Client: The target is a DUF3037 domain-containing protein from Actinomycetes: MSGRTQGAGAQGAGTPQRGGDKPQRHVFEYALVRVVPRVERGEMFNAGVMVYCRAKSFAAALTHLDEAKLLTLDPGADVAGVRAALHAVEGLCGGGEGAGQAAGDDPGRRFRWLSAPRSAVVQPGPVHTGLTADPHAELERLLDVLVR

The starting design is a 74-residue minibinder: MRERLIEIGREKAKEKGVTDYDLEARENSVVITKYIDDGNDIELQIYVVLLPGGIEVHIIEIDDNEAEVRERPV

The two are predicted to dock like this:
Amino acid sequence: MSGRTQGAGAQGAGTPQRGGDKPQRHVFEYALVRVVPRVERGEMFNAGVMVYCRAKSFAAALTHLDEAKLLTLDPGADVAGVRAALHAVEGLCGGGEGAGQAAGDDPGRRFRWLSAPRSAVVQPGPVHTGLTADPHAELERLLDVLVR
Amino acid sequence: MRERLIEIGREKAKEKGVTDYDLEARENSVVITKYIDDGNDIELQIYVVLLPGGIEVHIIEIDDNEAEVRERPV
Repeated sequence: MSGRTQGAGAQGAGTPQRGGDKPQRHVFEYALVRVVPRVERGEMFNAGVMVYCRAKSFAAALTHLDEAKLLTLDPGADVAGVRAALHAVEGLCGGGEGAGQAAGDDPGRRFRWLSAPRSAVVQPGPVHTGLTADPHAELERLLDVLVR
Repeated sequence: MRERLIEIGREKAKEKGVTDYDLEARENSVVITKYIDDGNDIELQIYVVLLPGGIEVHIIEIDDNEAEVRERPV
């Protein structure tokens, strides 16, 4: 099967279409990035998404901080600290920033490290599994739907 | 349905001869992970995913670049 052609085959009248003229789907995983301003209270809001797709060697995160929500939940919140932590998640997940062990050459290890459950102001939600043909587009879609 | 996904994953692991693995049950999937060393490197993952069209099993090995749909369970 050539990878250059993704076009649909023309079929005669009454002939069932053979399968598989859509882009190949791959398993991907995602987790929300949540802000819990006061961990002891358990109140939280969504502030980002991390996506991992092994078939595409893809791991990336996008974040969006709604400062008004943060200050509503905790008027004394360290907004700059929260913003820096979210920025660090983006850098570590994508592999370009923060040159630590989580920023190694393995996108799966970066995602696993960042998505491990922890009790912190910036913490991951549960990991979910799905299928996508385009993990980059899926990350942007999930950010729009679940965060913004 | 969670129990069914778990059983499918365990049976697939047995077919692959995989012992000593971690199993994580998620909302609509099960992920089995076999590590090579002290848990830093992954040898194999088995994803059992519940989809509208049925259950799909995807196996990803350290040498593979893409996920595969291997079989539908019974």

Where do they meet?

Consultant: Mainly on target strands bearing Val27, Glu29, Thr129 and Leu131, and at its helical Arg54 and Ala55. The binder's strands and loops cover this mix of nonpolar and charged groups. All structures and binding outcomes here come from computed complexes and their interface scores, not from measurement.

Client: What does mutating binder arginine 72 to tyrosine do?

Consultant: Predicted binding is essentially unchanged. Neither side chain on strand 5 holds a target contact, and a shifted pose brings binder Asp41 near the like-charged target Asp106. The starting design remains the template, the best candidate so far.

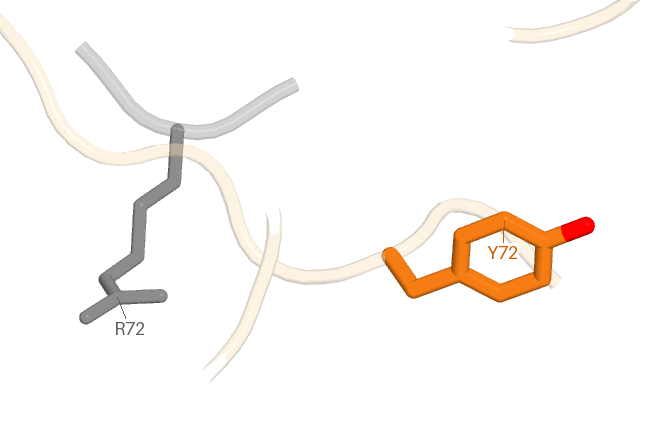
Arginine 72 to tyrosine, old side chain gray and new orange, with no target residue (otherwise blue) near enough to draw. Each close-up shows one of several predicted models, with close polar atoms joined by dashes; the text counts only contacts that most of the models share.

Client: And tyrosine 47 to glutamate with isoleucine 62 to valine?

Consultant: That candidate is far inferior by the score and has no reliable pose. Binder Tyr47 rests against target Val27 and Glu29, hydrogen-bonding to the latter, whereas binder Ile62 only grazes target Arg54. Losing the ring and facing acid with acid probably hurts, though the two mutations are not separated.

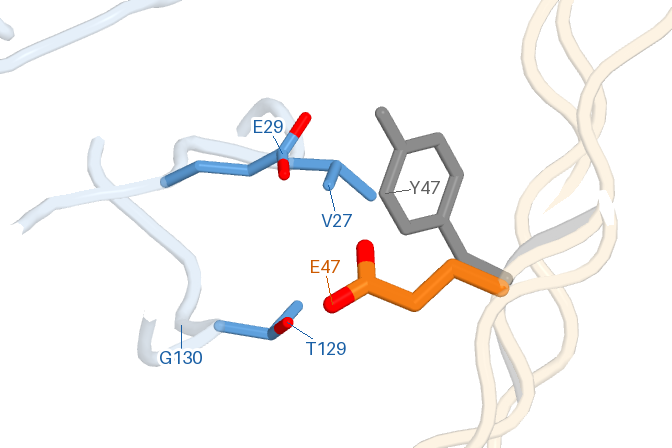
Tyrosine 47 to glutamate, overlaid on the earlier pose beside target Val27, Glu29 and Thr129.

Client: What about glycine 54 to lysine?

Consultant: It is predicted to boost binding and joins the template. Neither residue steadily touches the target from strand 4. The pose shifts and binder Val49 loses its packing against target Thr129, so the contacts leave the gain unexplained.

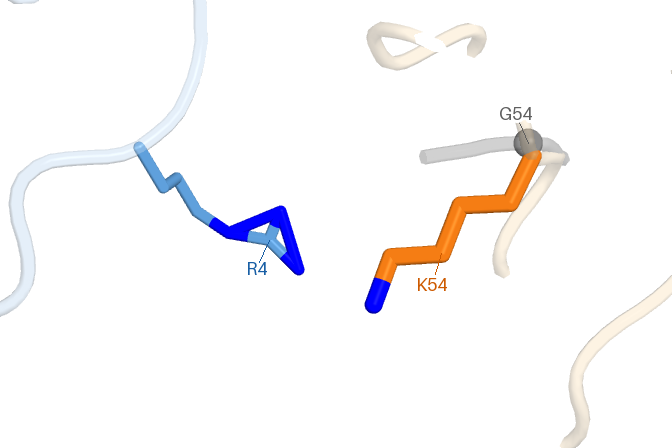
Glycine 54 to lysine, with target Arg4.

Client: Proline 52 to isoleucine?

Consultant: By the score, this is inferior. The loop position has no lasting contact either way, but the binder moves: its Tyr47 and His58 gain packing on target Thr129 and Leu131, while its Ile42 and Leu51 leave target Arg54 and Leu131. Proline's rigidity may help shape the loop.

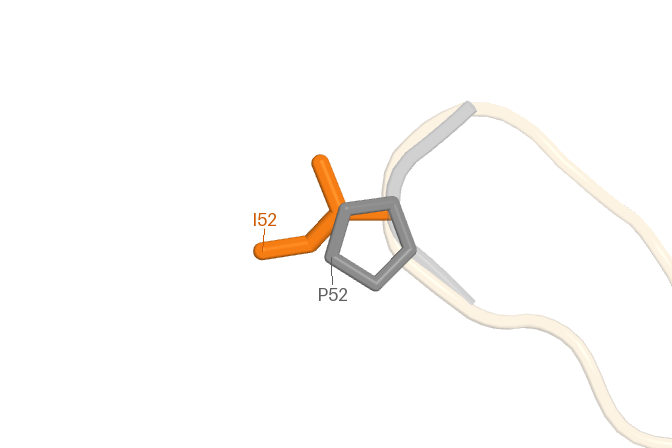
Proline 52 to isoleucine, with no target residue close enough to show.

Client: How does tyrosine 47 to arginine fare?

Consultant: It is predicted to diminish binding sharply, leaving no dependable pose. Arginine could in principle pair with target Glu29, yet both charged replacements fare badly here. That suggests the site needs tyrosine's combination of a flat ring against target Val27 and a hydrogen bond to Glu29.

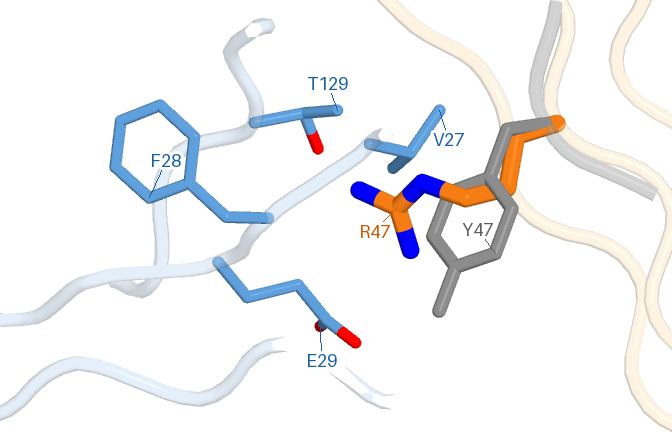
Tyrosine 47 to arginine, overlaid on the earlier pose near target Val27, Glu29 and Thr129.

Client: And arginine 72 to tyrosine on the template carrying Lys54?

Consultant: Here it is superior by the score, and it is kept. Position 72 still has no steady partner, but the pose adjusts and binder Gln45 settles against target Arg54. A mutation's effect can evidently depend on the rest of the sequence.

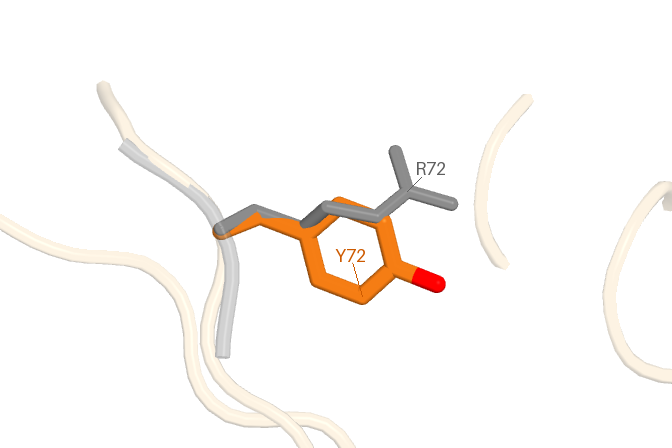
Arginine 72 to tyrosine, with no target residue within drawing range.

Client: Histidine 58 to valine?

Consultant: This candidate is far inferior by the score. Valine still meets target Val27 from strand 4, but the binder shifts, separating its Tyr35 from target Arg112 and undoing its Gln45 packing on target Arg54. The smaller, branched side chain may seat the sheet differently.

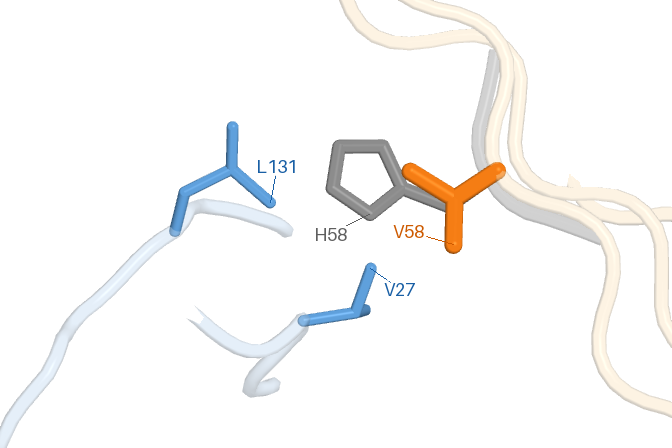
Histidine 58 to valine, with target Val27 and Leu131.

Client: What happens with glutamate 61 to isoleucine?

Consultant: The mutation is predicted to diminish binding. Binder Glu61 hydrogen-bonds through its backbone to target Arg54, while isoleucine holds no contact. Binder Asp41 gains a salt bridge to target Arg109, but binder Tyr35 loses target Arg112. Since isoleucine has the same backbone groups, the shifted pose probably accounts for the missing bond.

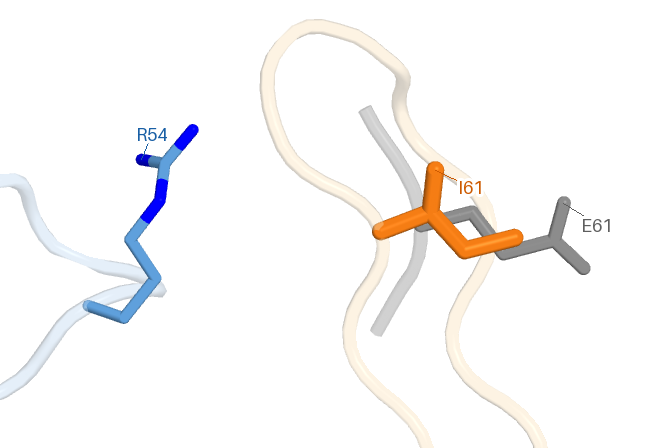
Glutamate 61 to isoleucine, beside target Arg54.

Client: Asparagine 40 to arginine?

Consultant: The score is about level, so the template stands. The binder loop trades a hydrogen bond to target Arg109 for glancing contact with it and target Asp106, which binder Asp41 also approaches. That bond appears dispensable.

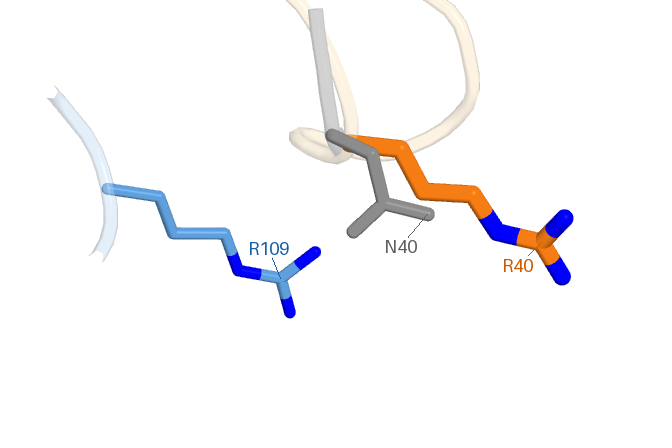
Asparagine 40 to arginine, with target Arg109.

Client: And histidine 58 to phenylalanine?

Consultant: It comes out inferior by the score. Phenylalanine keeps the contact with target Val27 and adds target Leu131 in a shifted pose, so extra packing is not enough. Given the larger loss with valine, a ring may help here, with histidine's size or polarity fitting better.

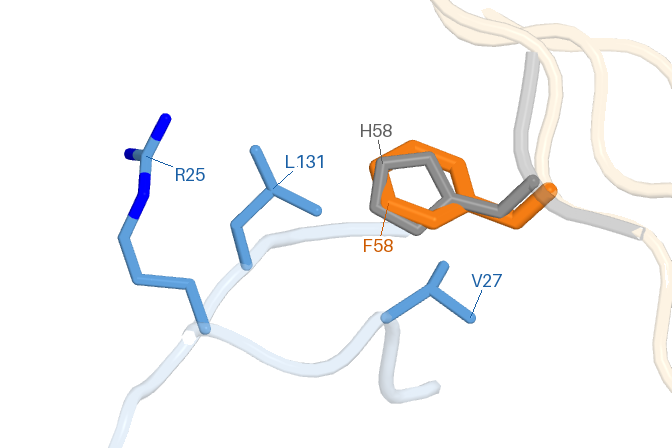
Histidine 58 to phenylalanine, among target Arg25, Val27 and Leu131.

Client: What about isoleucine 60 to phenylalanine?

Consultant: This is predicted to boost binding and becomes the template. From strand 4, isoleucine reaches only target Arg54, while the ring spans target Val27, Arg54 and Ala55. That broader nonpolar cover plausibly outweighs the packing lost by binder Arg26, Ile42 and Gln45. Binder Glu11 also gains a hydrogen bond to the backbone of target Gln11.

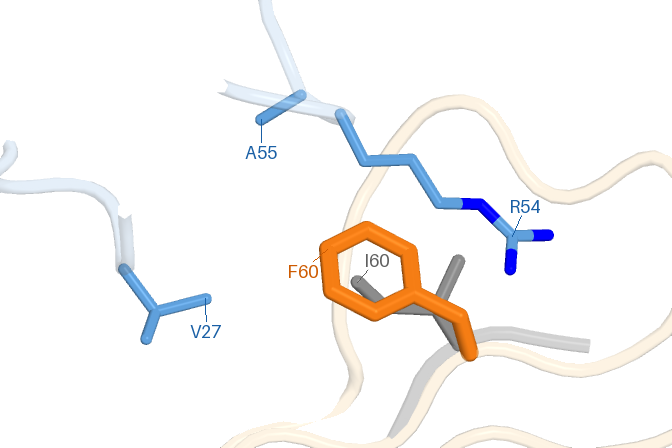
Isoleucine 60 to phenylalanine, with target Val27, Arg54 and Ala55.

Client: Lysine 12 to isoleucine?

Consultant: Predicted binding hardly moves, and lysine stays. The binder helix loses its hydrogen bond to the backbone of target Ala13, and its Glu7, Ile8 and Glu11 let go of target Gln11. These contacts seem to contribute little.

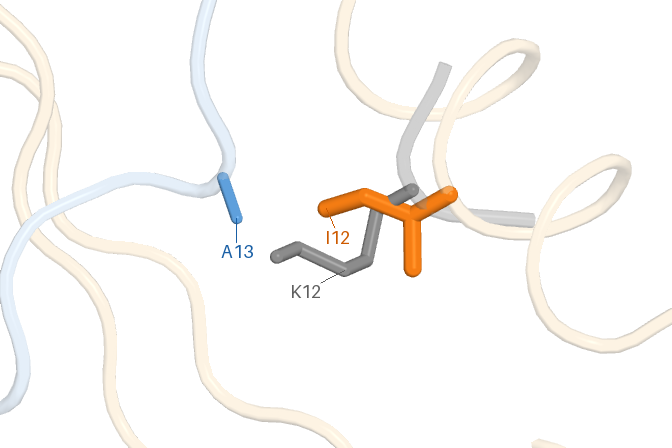
Lysine 12 to isoleucine, near target Ala13.

Client: How about valine 49 to lysine together with tyrosine 72 to serine?

Consultant: The pair is predicted to diminish binding greatly, and no trustworthy pose emerges. In the current template, binder Tyr72 lies along target Gln11 to Gly14, hydrogen-bonding to that stretch's backbone, while binder Val49 brushes target Val27 and Thr129. Serine may be too short, or lysine's charge unwelcome beside that target valine; neither can be singled out.

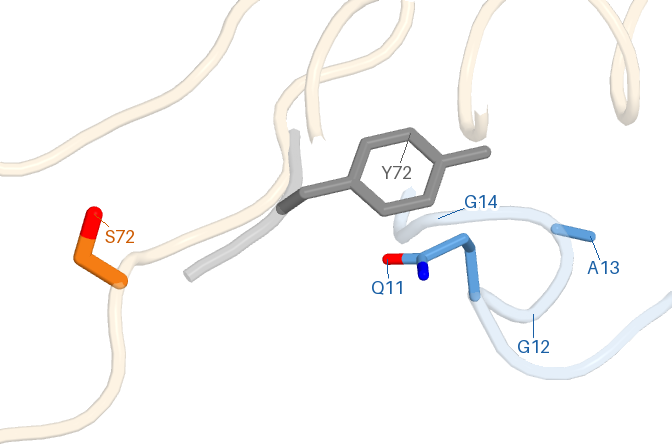
Tyrosine 72 to serine, overlaid on the earlier pose alongside target Gln11 to Gly14.

Client: And isoleucine 62 to asparagine with arginine 70 to leucine?

Consultant: This candidate is superior by the score, and both mutations enter the template. Where binder Ile62 has no stable contact, Asn62 bonds through its backbone to target Arg54. Binder Arg70 lies against target Gly14, Thr15 and Pro16, whereas Leu70 meets target Pro16 and Arg18. As the pose shifts, binder Asn65 hydrogen-bonds to target Arg54 and Ser57, and the binder helix loses contacts with target Gln11. A polar loop residue and less positive charge near target Arg18 could each help, but the credit belongs to the pair.

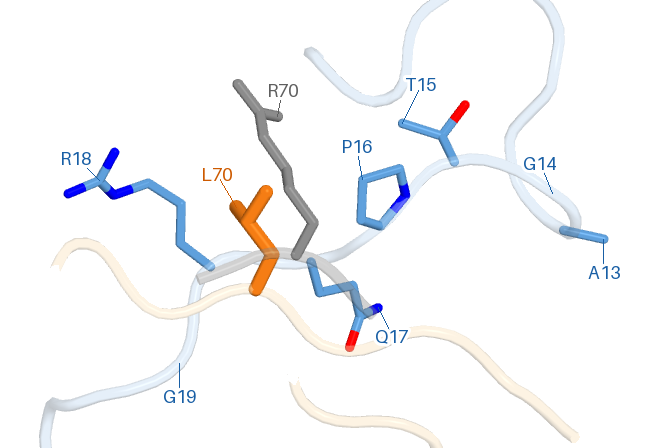
Arginine 70 to leucine, along target Ala13 to Gly19.

Client: Valine 69 to threonine?

Consultant: It scores much the same and is not adopted. Both residues make a backbone-to-backbone hydrogen bond with target Gly19, which probably explains the tolerance for a similarly shaped side chain.

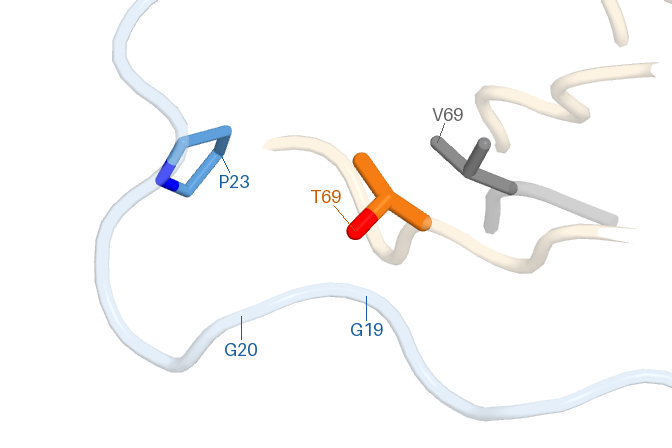
Valine 69 to threonine, with target Gly19, Gly20 and Pro23.

Client: What does asparagine 40 to glutamate do?

Consultant: It leaves predicted binding about the same, so asparagine remains. The hydrogen bond to target Arg109 becomes a salt bridge with added packing. Since neither charge matters much here, any attraction may be offset by the cost of shedding water.

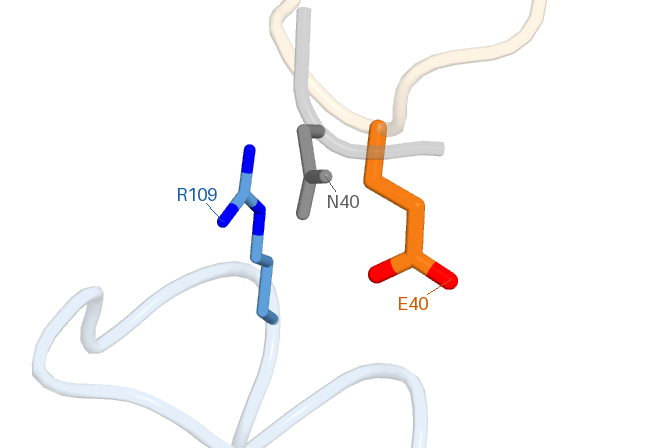
Asparagine 40 to glutamate, beside target Arg109.

Client: Which candidate ranks highest overall?

Consultant: The one carrying Lys54, Phe60, Asn62, Leu70 and Tyr72, which is far superior to the start by the score and has a confidently predicted interface: MRERLIEIGREKAKEKGVTDYDLEARENSVVITKYIDDGNDIELQIYVVLLPGKIEVHIFENDDNEAEVLEYPV

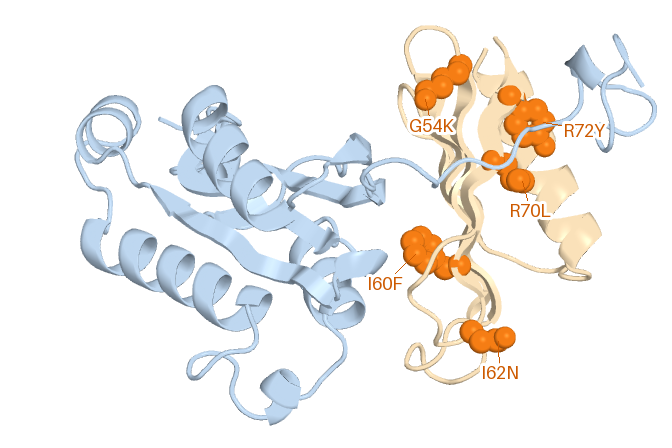
The final complex, target pale blue and binder pale orange, with side chains that differ from the start as orange spheres.

Client: So what does this target want from a binder?

Consultant: The predictions favor rings around target Val27: binder Tyr47, which also hydrogen-bonds to target Glu29, histidine at 58, and phenylalanine at 60, reaching target Arg54 and Ala55. Around them, binder Arg26 pairs with target Glu29, binder Leu51 covers target Leu131, and binder Tyr35 meets target Arg112.

They also favor a polar binder loop at 62 to 65 beside target Arg54, combined with leucine at 70 against target Pro16 and Arg18. Binder Val69 and Glu71 pair backbones with target Gly19 and Gln17. Binder Tyr72 helps depending on context, and binder Lys54 is favored for unclear reasons, despite ending up near the like-charged target Arg25.

Binder positions 12, 40 and 69 tolerate the replacements tried. The predictions argue against charge at 47, valine or phenylalanine at 58, isoleucine at 52 or 61, and lysine at 49 combined with serine at 72.